Q: A phenylalanine on one of the target's helices lies beneath the binder's first helix. The target is an AraC effector-binding domain-containing protein from Chloroflexota: MEFIMKSNEVRITELKGMKVVSFVGFGAEPEGMALSAMFEWAAKHDYFNSEQPRCFGFNNPDPSPGSSNYGYEVWLAIPEGISVEDKPVKEFGGGLYAVSNCYGNIEQAGTFIPSSWKKLVEWVENSPYQMGKHQWLEEQLPFQGLSLPEMNTQGKLNLDLFLPIRK

The starting design is an 81-residue minibinder: MKYIWLILWAVILALRIAFRRSDSDSDSESDYEYDLKNGTLSEEVIRRDGVITILVTVDTEEETLNYRFVYEGGNLNLYIE

Structure prediction before any mutation:
Amino acid sequence: MEFIMKSNEVRITELKGMKVVSFVGFGAEPEGMALSAMFEWAAKHDYFNSEQPRCFGFNNPDPSPGSSNYGYEVWLAIPEGISVEDKPVKEFGGGLYAVSNCYGNIEQAGTFIPSSWKKLVEWVENSPYQMGKHQWLEEQLPFQGLSLPEMNTQGKLNLDLFLPIRK
Amino acid sequence: MKYIWLILWAVILALRIAFRRSDSDSDSESDYEYDLKNGTLSEEVIRRDGVITILVTVDTEEETLNYRFVYEGGNLNLYIE
Repeated sequence: MEFIMKSNEVRITELKGMKVVSFVGFGAEPEGMALSAMFEWAAKHDYFNSEQPRCFGFNNPDPSPGSSNYGYEVWLAIPEGISVEDKPVKEFGGGLYAVSNCYGNIEQAGTFIPSSWKKLVEWVENSPYQMGKHQWLEEQLPFQGLSLPEMNTQGKLNLDLFLPIRK
Repeated sequence: MKYIWLILWAVILALRIAFRRSDSDSDSESDYEYDLKNGTLSEEVIRRDGVITILVTVDTEEETLNYRFVYEGGNLNLYIE
């Protein structure tokens, strides 16, 4: 009951280094552009057939005052043993993060996601940790309440927010 | 379920696009088609009276799969055709 509309407990996590391929969008709706490019690539490569990939997103560039345009970058993590020959592979070094889960109705993403980031930032500001300088991330998770294979689910967007920290 | 993660990601993407458009309150129909390694995934996205129906077809050399998803009021239900 408290899991859908309430802030989840903050976890401290060391994210391991990983290889990623990157997809970008820029404009008024850059998230859709980046996610579409990622999906088109992943679908062609049988990438999603047997397990959920790890998919991270972040603004790049961040919104600027006076501009309706901004960027979004999506990283699709490449599992060990998968060969990628048609796109550059980036090395992400990982790092220490404060992590919280958020979820909500898809139509309300523009409200609950920023609110959840604000709460996570406030948590860190009131903690012994300091803000880190490595890349913040939001990870797209499976829909909340998804029960496979029967597919009875609530259609909640479900994300983990990764705020970089240091001791 | 074969292709389950592919289908779920296609549905997530369709819904995110549907709710990011400036006229998200109006009825609409959209079609999307994606190449797979050995086939296609297509989606017909129908928004009517606040309900979004997503018809997914996965058509490969081995099989054709058809799924109907209905999103209404924060709930997503699957109906196997």

What kind of evidence is there?

A: Structures and outcomes alike are computed, and no binding has been measured. Each trial mutates the reference, the best binder so far, and is compared with it.

Q: What do L6Y and R20K do in the first helix?

A: The pair is predicted to bind far worse. Y6 loses leucine's contact with target F48. K20 keeps a salt bridge to target E31 but loses the one to E29 and the hydrogen bond to Y70, perhaps because lysine offers fewer donors than arginine.

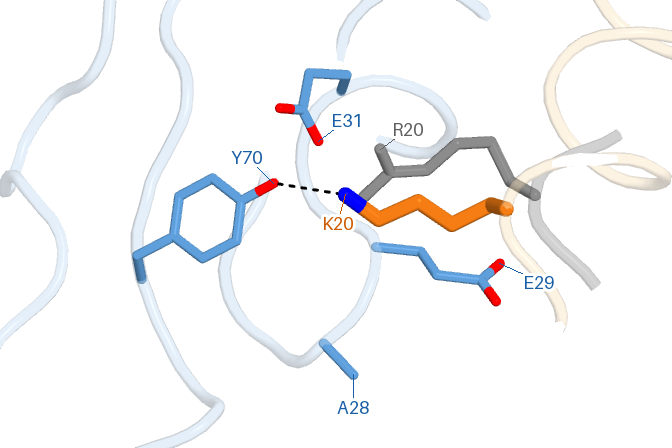
R20K near target E29, E31 and Y70, with the old side chain gray, the new one orange and target residues blue. In every panel, a dashed line is a polar contact in that particular model; the text counts only contacts that most of the models share.

Q: What about R16F in that helix, with N77Y in the last strand?

A: Predicted affinity increases, and this becomes the reference. F16 gives up arginine's hydrogen bond to target Q140 and contact with L157, resting against E31 and L35. Y77 reaches target N152, where asparagine had no steady partner. Either ring may help by burying surface.

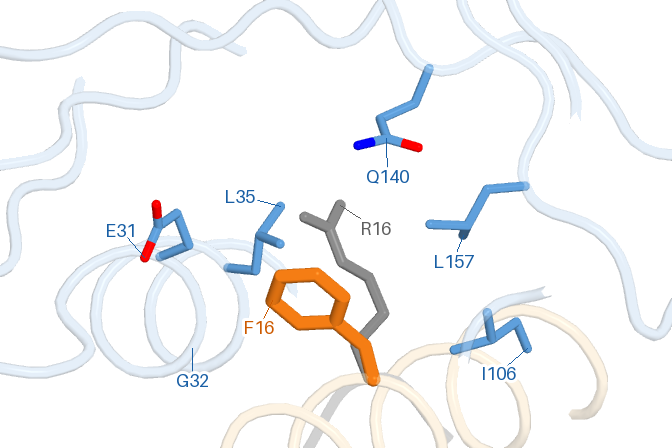
R16F among target E31, L35, Q140 and L157.

Q: And L6D, A10K and L13M, along the helix?

A: They are predicted to destabilize the complex severely, and the binder cannot be placed reliably. All the original residues touch target F39, so the new charges probably clash with a greasy surface.

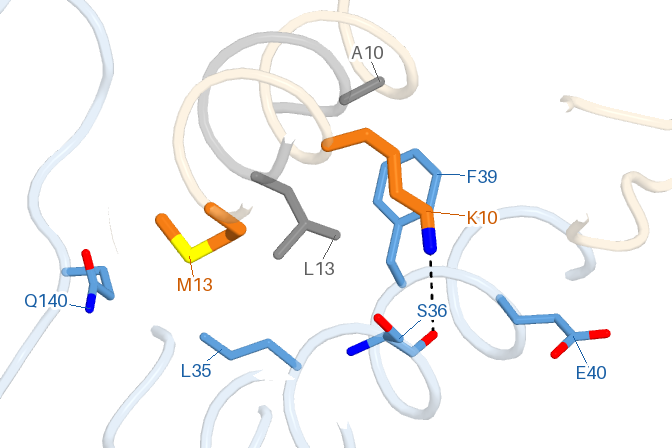
L13M and A10K beside target L35, S36 and F39.

Q: How does A10Y with L15E fare?

A: It comes out far behind in the prediction, with the binding position again uncertain. Tyrosine may crowd target F39 where alanine fits, while glutamate replaces a hydrophobic contact with target I106.

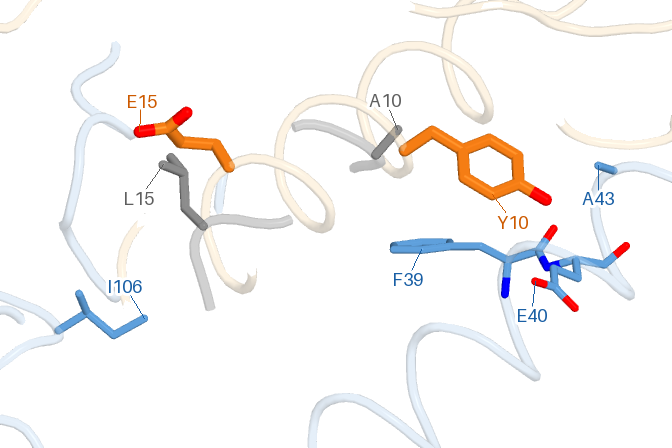
A10Y and L15E near target F39 and I106.

Q: Suppose L15E is paired with L76Y, in the last strand?

A: Predicted affinity decreases sharply. The binder shifts: E15 leaves target I106 and hydrogen-bonds to T153, while Y76 trades target Q154 for a backbone hydrogen bond with M151. The new bonds apparently cannot offset the disturbed fit.

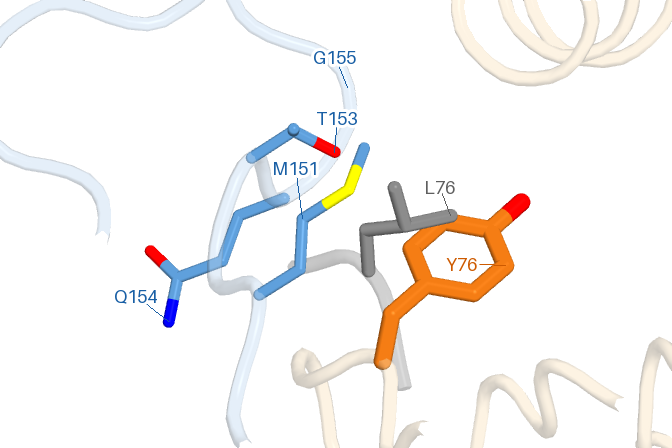
L76Y beside target M151, T153 and Q154.

Q: What happens with I17Q, F19N and Y77Q?

A: The combination is predicted to be harmful. N19 only grazes target I106 and E107, and Q77 only grazes N152, where rings sat snugly. Position 17, in the helix, makes little contact either way. Lost packing is the likely cost.

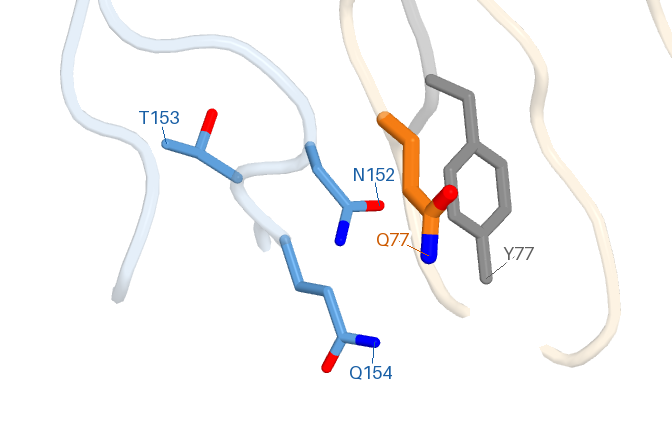
Y77Q near target N152, T153 and Q154.

Q: And L6F with Y77N?

A: That design is predicted to bind worse. F6 keeps leucine's partners and adds target N49, but N77 nearly lets go of target N152. This fits a useful role for Y77, without clearing F6.

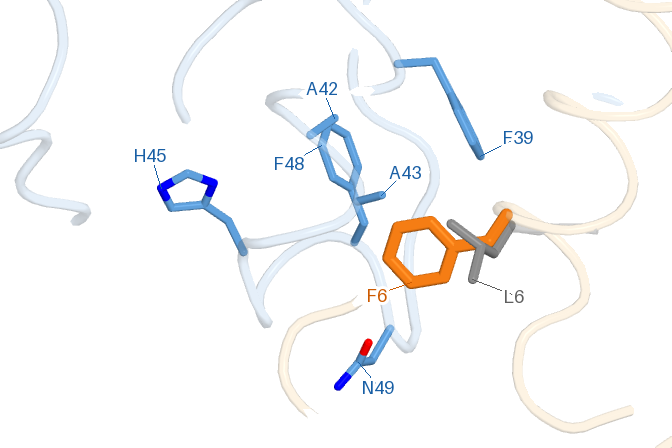
L6F among target F39, A43, F48 and N49.

Q: What do I4K and W9Y do in the helix?

A: Together they are predicted to stabilize the complex, giving a new reference. Y9 keeps most of tryptophan's neighbours, including target M38, F39 and F48, and adds a hydrogen bond to Q140. K4 merely brushes target L146 and L148, so tyrosine seems the likelier contributor.

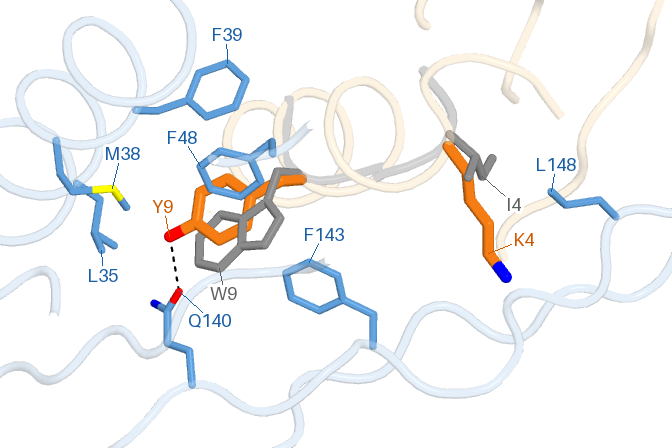
W9Y and I4K with target M38, F39, F48, Q140 and L148.

Q: What about G74Q in a loop, with Y79A in the last strand?

A: They are predicted to be harmless, but bring no gain, so the reference stays. Q74 hydrogen-bonds to target N105 and leans on E107, which glycine only skimmed, while binder F19 loses target I106. Position 79 has no steady partner either way.

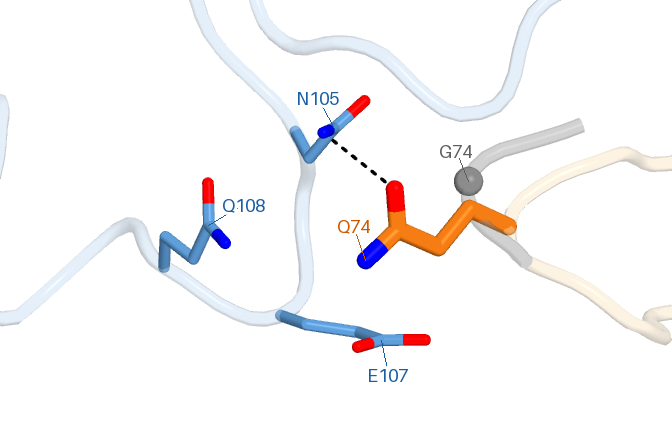
G74Q beside target N105 and E107.

Q: How do the helix mutations I12Q, I17L and F19L fare?

A: They come out ahead in the prediction and are carried forward. L17 settles against target G32, which isoleucine hardly reached, and binder F16 now touches it too. Q12 keeps target F143 but loses I106, while L19 keeps I106 but loses E107. Closer packing over glycine, which has no side chain, may explain the gain.

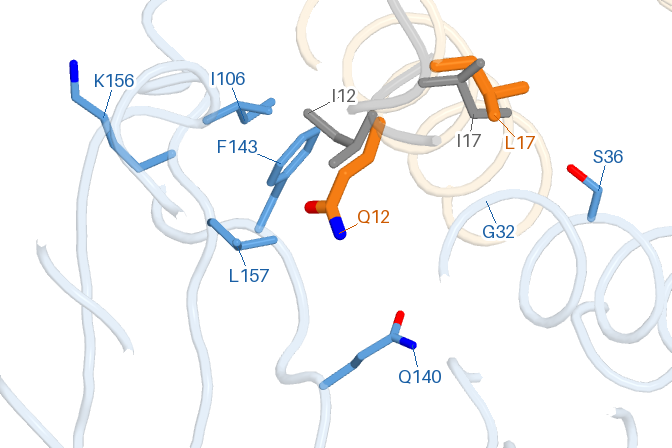
I12Q and I17L near target G32, I106 and F143.

Q: And L6G with Y9F?

A: These are predicted to bind much worse. G6 abandons target F39, A43 and F48, and glycine tends to weaken helices. F9, lacking the hydroxyl, loses the bond to target Q140 and moves from F39 and F48 toward P53 and C55.

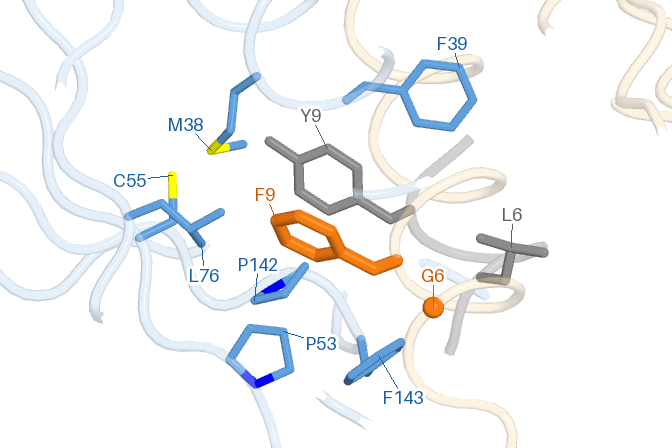
Y9F and L6G with target M38, F39, P53 and C55.

Q: What follows from W5F and L17Y, both in the helix?

A: Predicted affinity decreases. F5 loses target F48 and, lacking tryptophan's ring NH, the hydrogen bond to the S50 backbone. Y17 gains hydrogen bonds to target G32 and S36, but binder Y9 loses its bond to Q140, so the exchange appears unfavorable.

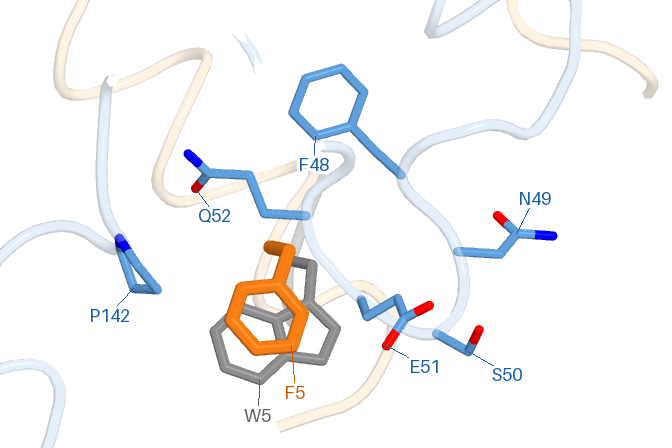
W5F beside target F48, S50, Q52 and P142.

Q: What about A10K with F69I, in the fourth strand?

A: The pair is predicted to be very harmful. K10 still touches target F39, but binder W5 slips off target S50 and E51. I69 loses a faint contact with target M151. A long, charged side chain may displace the helix, though F69 could also support the binder's fold.

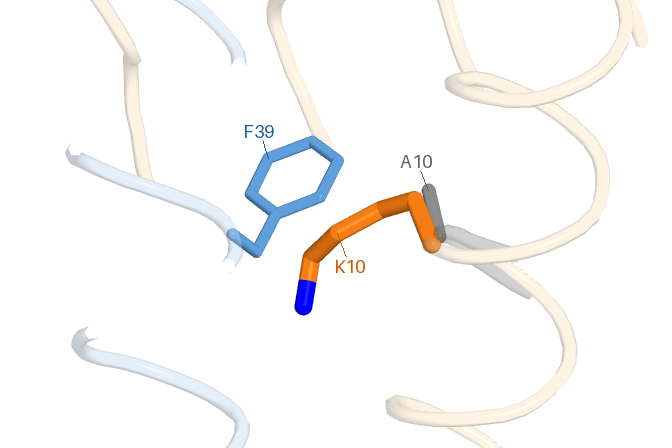
A10K next to target F39.

Q: And S22N with S24D, in the loop after the helix?

A: Predicted affinity is about unchanged, and neither is kept. S22 only skims target E29, N22 has no steady partner, and position 24 has none before or after, so little seems at stake.

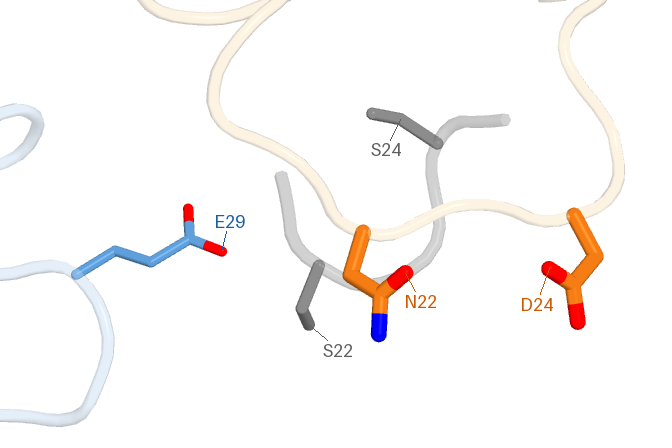
S22N and S24D near target E29.

Q: How do Y9V and F69H do?

A: They fall far behind in the prediction. V9 retains only target F39, losing M38, F48 and Q140, and is probably too short for this pocket. H69 loses the faint contact with target M151, and binder W5 again leaves target S50.

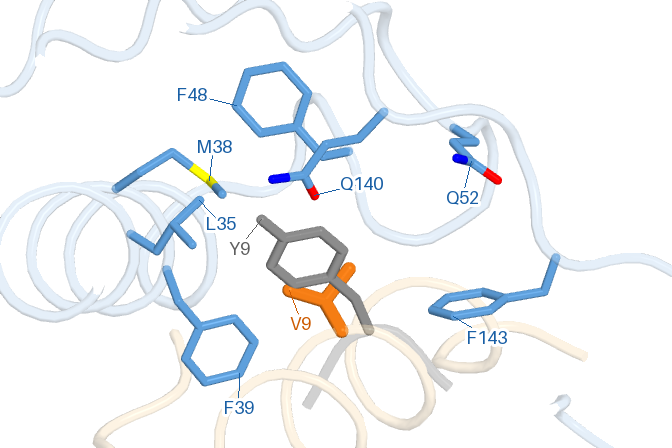
Y9V among target M38, F39, F48 and Q140.

Q: What about M1E at the N-terminus, with L19F?

A: They are predicted to be neutral, leaving the reference in place. E1 loses methionine's contact with target L148, while F19 keeps target I106 and regains E107. The effects may be small or may cancel.

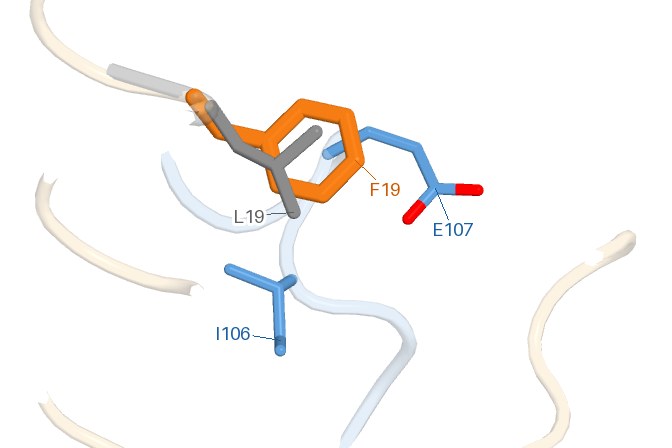
L19F beside target I106 and E107.

Q: And L13F in the helix, with Y71L and L78V in the strands?

A: They are predicted to destabilize the complex greatly. F13 moves from target L35 and F39 to S36, suggesting the ring is too bulky. L71 loses tyrosine's hydrogen bond and packing with target E107. V78 keeps target L148 and M151, making it the least likely culprit.

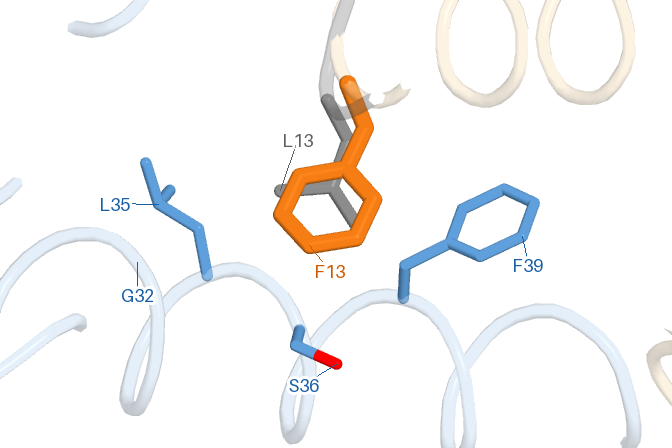
L13F near target L35, S36 and F39.

Q: Which design is best overall?

A: The one carrying I4K, W9Y, I12Q, R16F, I17L, F19L and N77Y. It has a confidently modelled interface and is predicted to bind far better than the start: MKYKWLILYAVQLALFLALRRSDSDSDSESDYEYDLKNGTLSEEVIRRDGVITILVTVDTEEETLNYRFVYEGGNLYLYIE

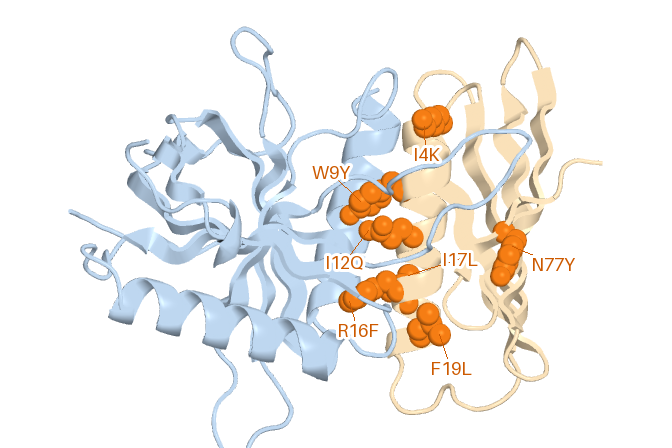
The final complex, with the target pale blue, the binder pale orange and side chains that differ from the start as orange spheres.

Q: What does this target want from a binder?

A: Since mutations always come in groups, individual preferences are inferences. The predictions favor a largely hydrophobic helix face over target L35, F39 and F48, with leucines at binder positions 6 and 13 and a small alanine at 10. They favor tyrosine at 9, filling its pocket and bonding to target Q140, and tryptophan at 5, bonding to the target S50 backbone.

Further along, they favor binder F16 and L17 over target G32, and hydrophobic side chains at 15 and 19 against target I106. From the strands, tyrosines at 71 and 77 appear useful, toward target E107 and N152.

They disfavor charge or extra bulk against target F39, glutamate at binder position 15, and shrinking positions 6 or 9. New hydrogen bonds at the rim are not expected to make up for disturbing this core.